The target is a SnoaL-like domain-containing protein from Rhodobacterales.

Target sequence: MTFDDINKALIDLLEDGKSDTFVSMMSEDFEMLSIHKSSVGAKGKNREEAIEMMNKLETIADADVKCQIQTPDVIVVTHNSVDGEITLAANQIKDGKINKCVYFRGPK

Starting minibinder: MSEEKKKVKKALKTLLDLLKEYDDDLDELEELLDNPDLSDEEISYVAEKLAEAAFQIFIDNLPPDPEIVKAIFDIRDLAEELFEKQ

Structure prediction before any mutation:
Amino acid sequence: MTFDDINKALIDLLEDGKSDTFVSMMSEDFEMLSIHKSSVGAKGKNREEAIEMMNKLETIADADVKCQIQTPDVIVVTHNSVDGEITLAANQIKDGKINKCVYFRGPK
Amino acid sequence: MSEEKKKVKKALKTLLDLLKEYDDDLDELEELLDNPDLSDEEISYVAEKLAEAAFQIFIDNLPPDPEIVKAIFDIRDLAEELFEKQ
Repeated sequence: MTFDDINKALIDLLEDGKSDTFVSMMSEDFEMLSIHKSSVGAKGKNREEAIEMMNKLETIADADVKCQIQTPDVIVVTHNSVDGEITLAANQIKDGKINKCVYFRGPK
Repeated sequence: MSEEKKKVKKALKTLLDLLKEYDDDLDELEELLDNPDLSDEEISYVAEKLAEAAFQIFIDNLPPDPEIVKAIFDIRDLAEELFEKQ
């Protein structure tokens, strides 16, 4: 699992509205935790709930995905979100899959 | 206090100490965390507020400190065990 793999998956998702690439990279026990600026302990989403959320996302013209950290175990990226916001997503890598994603979203 | 709760409090203290190096105002959260009678609800509140502080520090100081990223994952793993028992 590399940044290039995640970058391709995020472009497919965020610019083209296609979740299939990202879904193929998620483990069976995948969890996603959203920590919004205004969210207090937002409940995590399991694999099925995360797929449902990704299939409802509004597309954006330029995701501007950037690698912030790349290690064998953790890949942290930033990318554009709707309404001029930015997302920081920390992806835990386990057995070649994304096992957990903790993401933060808020104004620049 | 259960062993899971003790581990979560210790992990939250580690995260708080890391965030203090970025000159963030955490005194109120530290006082809550030092309370020996801290409830599970209060632990969740402190965790959420520390995560919010971490995000602000990350955006102001990209790339994020890898030690803070690790501490957040460690807390999340431990919190799963605590919440499963509720």

All structures and binding changes here were computed, not measured, and reflect how each variant's interface was rated in a structure prediction.

## R76->L

The substitution R76->L, in binder helix 4, gave a predicted gain in binding. Arginine had formed a salt bridge with target E31 and rested against L33. Leucine gave up the bridge, kept L33 and added target V102, while binder L62 reached target T78. A compact nonpolar side chain probably suited this hydrophobic patch better than a long charged one. This mutant became the reference, the design on which further substitutions were made and judged.

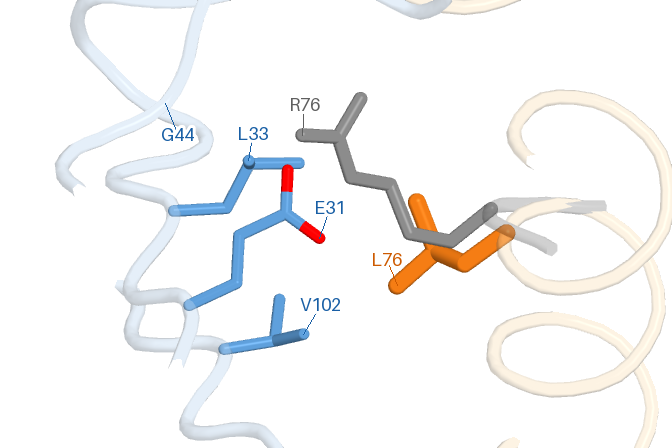
R76->L near target E31, L33 and V102, with the old side chain gray, the new one orange and target residues blue. Here and below, any dashes link polar atoms that lie close in one sampled model; the text counts only contacts that most of the models share.

## P64->S

With P64->S, the binder ranked far lower. This loop proline had lain against target Q68 and I69, and the serine mutant could not be placed reliably on the target. Proline both restricts the backbone and offers a nonpolar ring, and either property may have mattered.

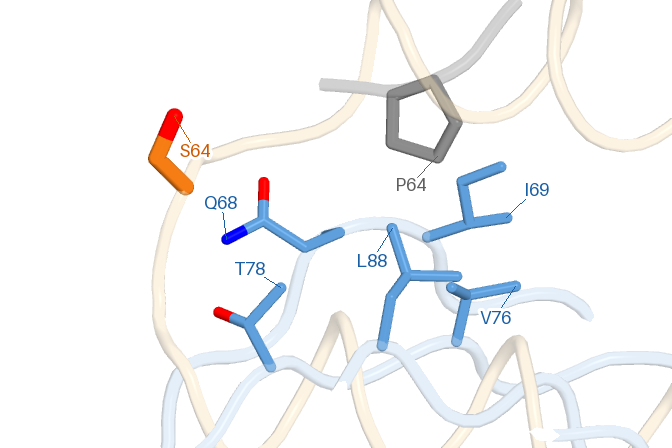
P64->S overlaid on the earlier pose, beside target Q68 and I69.

## F55->N/F73->N

F55->N/F73->N caused a large predicted loss. F55, in binder helix 3, had contacted target L88 and F104, while F73, in helix 4, had covered target V74, A90, Q92 and V102. No dependable binding arrangement emerged for the mutant. Small polar amides were probably poor replacements for rings on these largely nonpolar strands, though the two effects could not be separated.

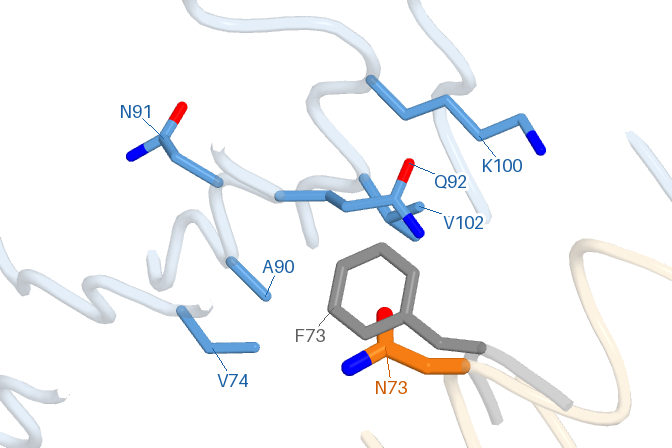
F73->N overlaid on the earlier pose, among target V74, A90, Q92 and V102.

## F73->Y

F73->Y was computed to be unfavorable. Tyrosine made hydrogen bonds to the target backbone at A90, Q92 and K100, but lost phenylalanine's contact with V74. Extra hydrogen bonds need not help: a hydroxyl must shed water and find room, and here those costs may have outweighed the return.

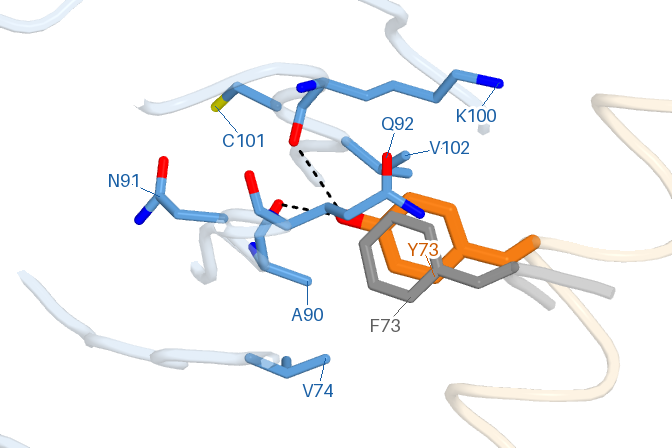
F73->Y with target V74, A90, Q92 and K100.

## F55->L/D77->L

The pair F55->L/D77->L was predicted to impair binding severely. It removed both the ring that had met target L88 and F104 and the carboxylate that had paired with target K100, leaving the binder's placement uncertain. Either loss could have been responsible.

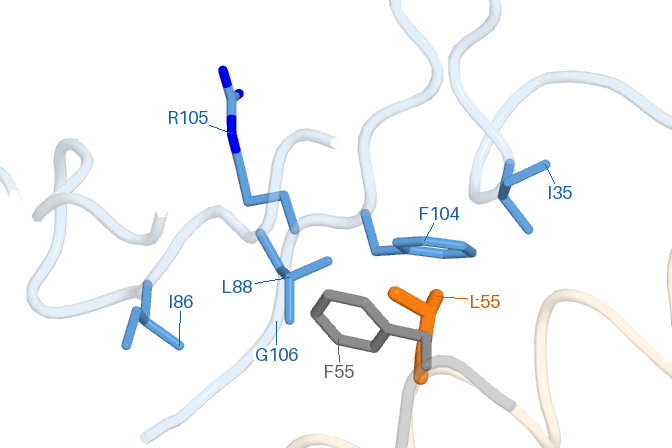
F55->L overlaid on the earlier pose, near target I35, L88 and F104.

## F58->M

F58->M, in helix 3, brought a large predicted gain. Methionine touched target L88, just as phenylalanine had. Elsewhere, binder F55 gained target Y103, while binder P63 and F83 lost target Q68 and G41, respectively. The contact at position 58 did not itself explain the gain, but a slimmer, flexible side chain may have let neighboring F55 settle better. The mutant became the reference, carrying R76->L with it.

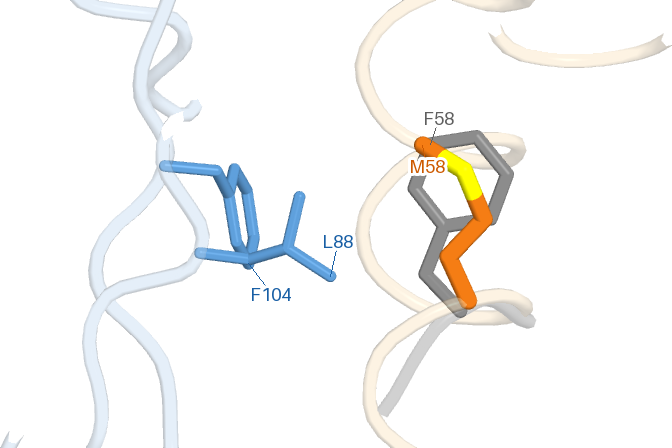
F58->M beside target L88 and F104.

## E48->R/F55->M

The E48->R/F55->M mutant ranked lower. In helix 3, E48 had leaned on target V40, whereas arginine only grazed S34, I35, G41 and A42. M55 retained the ring's target partners, I35, L88, V102, Y103 and F104, and binder Q56 gained F104. Methionine may have filled that site less well than a flat ring, but the arginine could also have been at fault.

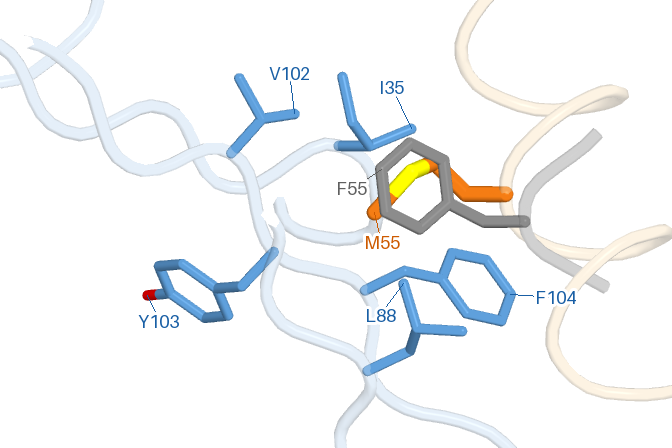
F55->M among target I35, L88, V102, Y103 and F104.

## S44->P/L62->V

S44->P/L62->V was expected to hurt binding greatly. Binder S44 had only brushed target V40, and proline made no lasting contact. In the binder loop, L62 had spanned target Q68 and T78, but the shorter valine reached only Q68. Binder F73 also lost target K100. Reduced reach in the loop, a proline disturbing helix 3, or both could account for the result.

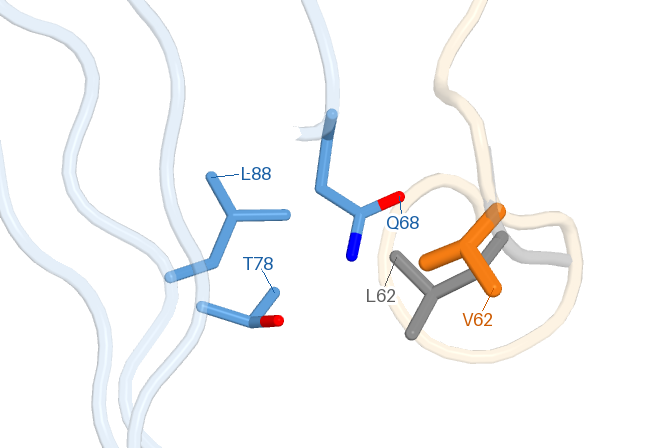
L62->V with target Q68, T78 and L88.

## E48->M

E48->M left predicted binding essentially unchanged. Glutamate's contact with target V40 gave way to glancing contacts with I35 and V40, and binder F73 lost target K100. A nonpolar side chain seemed to find little to hold here, and the reference kept E48.

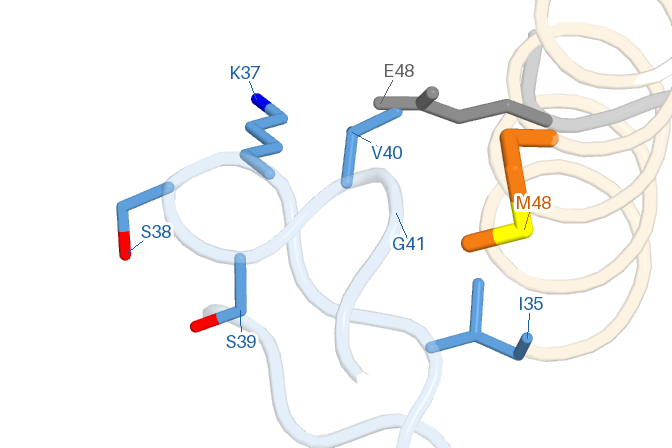
E48->M near target I35 and V40.

## F73->Y with M58 present

Tried on the reference containing M58, F73->Y again ranked lower. Tyrosine once more bonded to the backbone of target A90, Q92 and K100 and lost V74. The same outcome in two backgrounds suggested that this site preferred a ring without a hydroxyl.

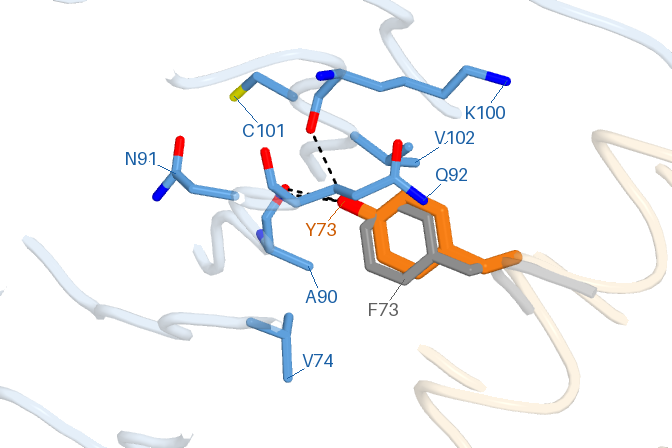
F73->Y among target V74, A90, Q92, K100 and V102.

## Q56->R/K70->R

Q56->R/K70->R was computed to be favorable. In helix 3, Q56 had only skimmed target F104 and P107, whereas the longer arginine donated a hydrogen bond to the backbone of P107, in a target loop. Neither lysine nor arginine at binder position 70 held a steady contact. The new bond was therefore the likelier explanation, although neither substitution was tested alone. Both were carried into the reference.

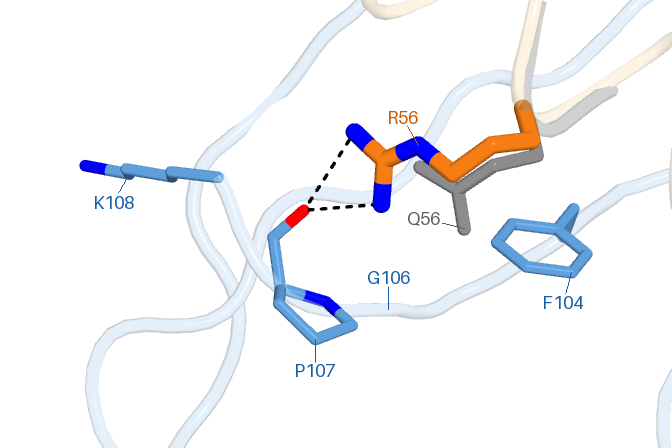
Q56->R beside target F104 and P107.

## E52->K

The charge reversal E52->K made no appreciable difference to the ranking. Both side chains lay against target I35 from helix 3, and lysine also reached H36. The contact probably depended more on the side chain's carbon stem than on its charge. E52 stayed in the reference.

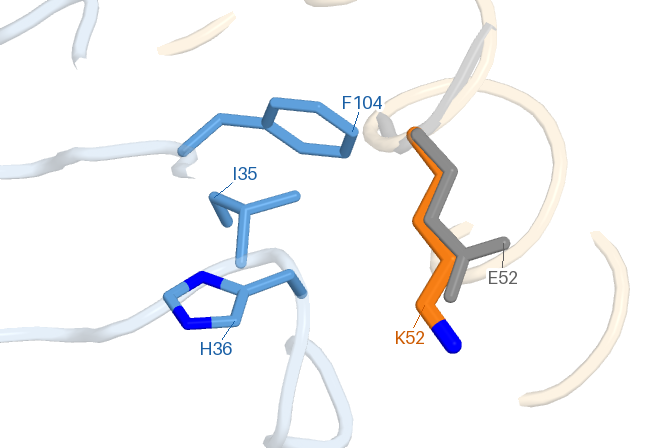
E52->K with target I35 and H36.

## F73->Q/E80->F

A large predicted loss followed F73->Q/E80->F. Glutamine made only faint contact with target V74, A90 and Q92, where the ring had been seated. Replacing binder E80 removed a possible repulsion from target E31 but also a salt bridge to K100, and phenylalanine scarcely reached E31 and L33. The binder shifted, with its F55 leaving target I35, V102 and Y103 for R105 and G106. Weakening the hold of helix 4 thus appeared to disturb helix 3 as well.

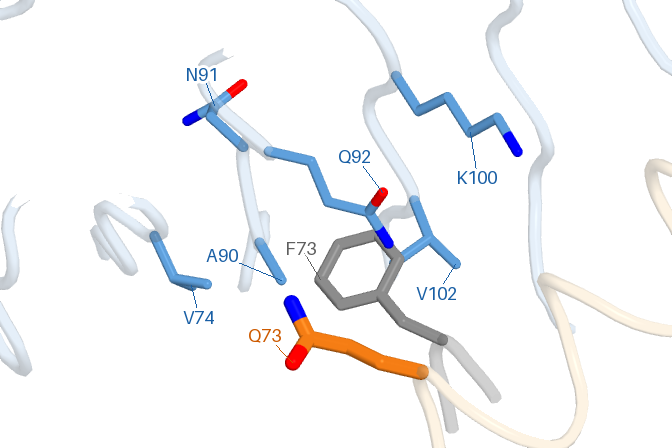
F73->Q near target V74, A90 and Q92.

## F55->V/P66->S

F55->V/P66->S ranked far below the reference. Of the broad target patch under F55, valine kept only F104, and serine in helix 4 loosened the contact proline had made with target I69. Binder R56 lost its hydrogen bond, and binder I59 and F73 lost target L88 and V74, respectively. New contacts from binder M58 and P63 apparently could not offset the combined damage.

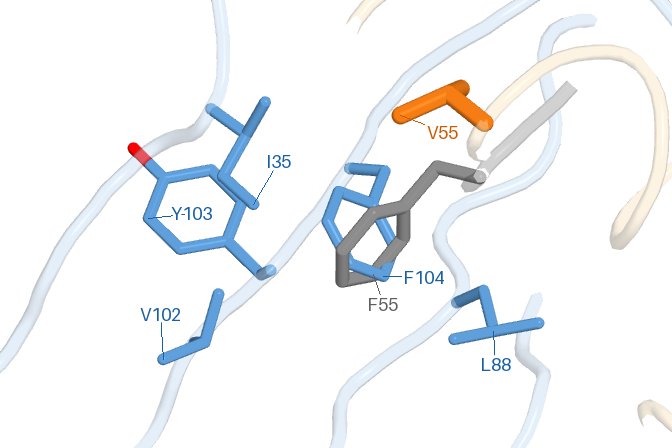
F55->V among target I35, L88, V102 and F104.

## P64->S with M58, R56 and R70 present

On the updated reference, P64->S was again computed to be strongly unfavorable. Serine hardly met target Q68 and I69, and binder L62 and F73 lost target T78 and V74, respectively. Gains elsewhere, including a salt bridge from binder R70 to target D73, did not compensate. The proline may have held the loop in a shape that positioned other contacts.

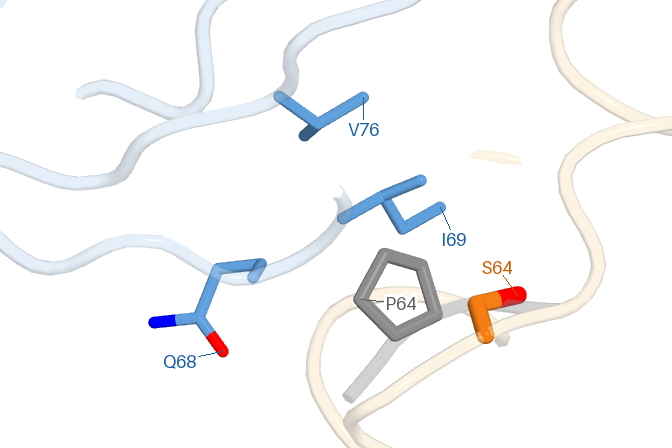
P64->S beside target Q68, I69 and V76.

## V69->L

V69->L, in helix 4, was predicted to impair binding sharply. Valine had sat against target V76, whereas leucine made only marginal contact with I69, V76, L88 and A90. Binder F55 slid from target I35, L88 and V102 toward R105 and G106. Even this conservative substitution may have been too bulky, or the wrong shape, for a close fit.

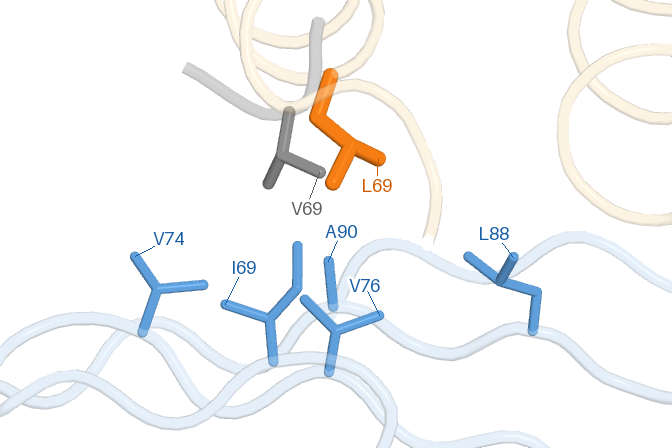
V69->L among target I69, V76, L88 and A90.

## F55->A/F83->W

F55->A/F83->W was expected to hurt binding. Alanine kept only target F104 from the ring's partners, and tryptophan in helix 4 traded F83's contact with target G41 for light touches on G41 and K43. Binder S44 gained a hydrogen bond to the backbone of target V40, while binder R56 lost its bond to P107. Lost packing at position 55 was a plausible cause, though not an isolated one.

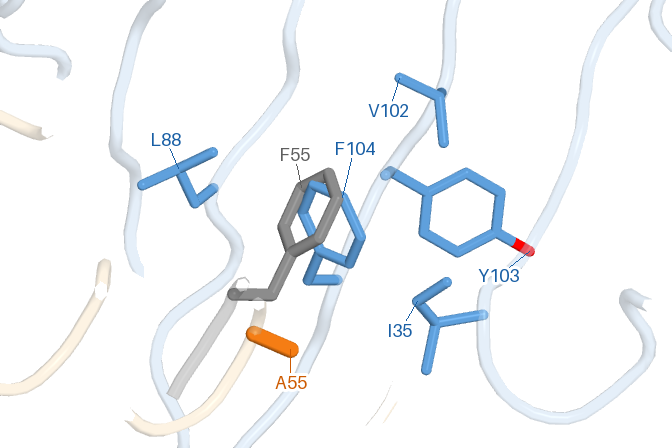
F55->A with target I35, L88, V102, Y103 and F104.

## The final design

The best design combined R76->L/F58->M/Q56->R/K70->R and ranked far higher than the starting binder, with a confidently predicted interface.

Final sequence: MSEEKKKVKKALKTLLDLLKEYDDDLDELEELLDNPDLSDEEISYVAEKLAEAAFRIMIDNLPPDPEIVRAIFDILDLAEELFEKQ

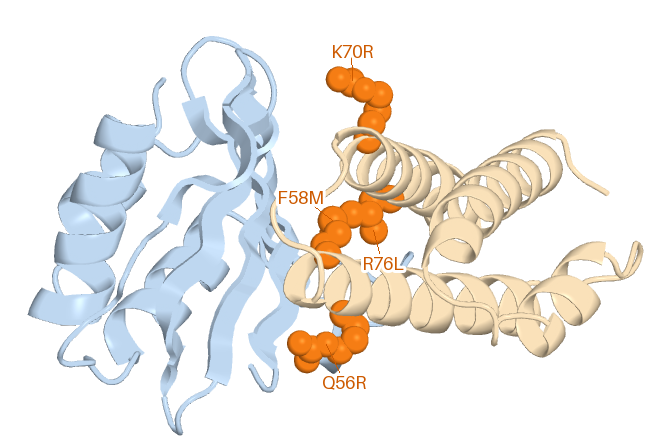
The final complex, with the target pale blue, the binder pale orange and side chains that differ from the start as orange spheres.

The predictions favored a closely fitted nonpolar face against the target's strands. At its center were binder F55, on target I35, L88 and V102 through F104, and binder F73, on target V74, A90, Q92, K100 and V102. Every mutant replacing either phenylalanine ranked lower, although F55 was never changed alone. Around them, the preferred binder residues were a flexible methionine at 58 against target L88, leucine at 76 against L33 and V102, a small valine at 69 against V76, and proline at 64 against Q68 and I69.

With less direct support, the predictions also favored keeping binder L62 within reach of target T78, an arginine at 56 for the backbone of target P107, and acidic residues at 77 and 80 beside target K100. Binder positions 48 and 52 tolerated the single substitutions tried. The changes to avoid, by these predictions, were shrinking the central rings or making them polar, enlarging V69, and replacing P64 with a flexible serine, even when new hydrogen bonds or salt bridges appeared in exchange.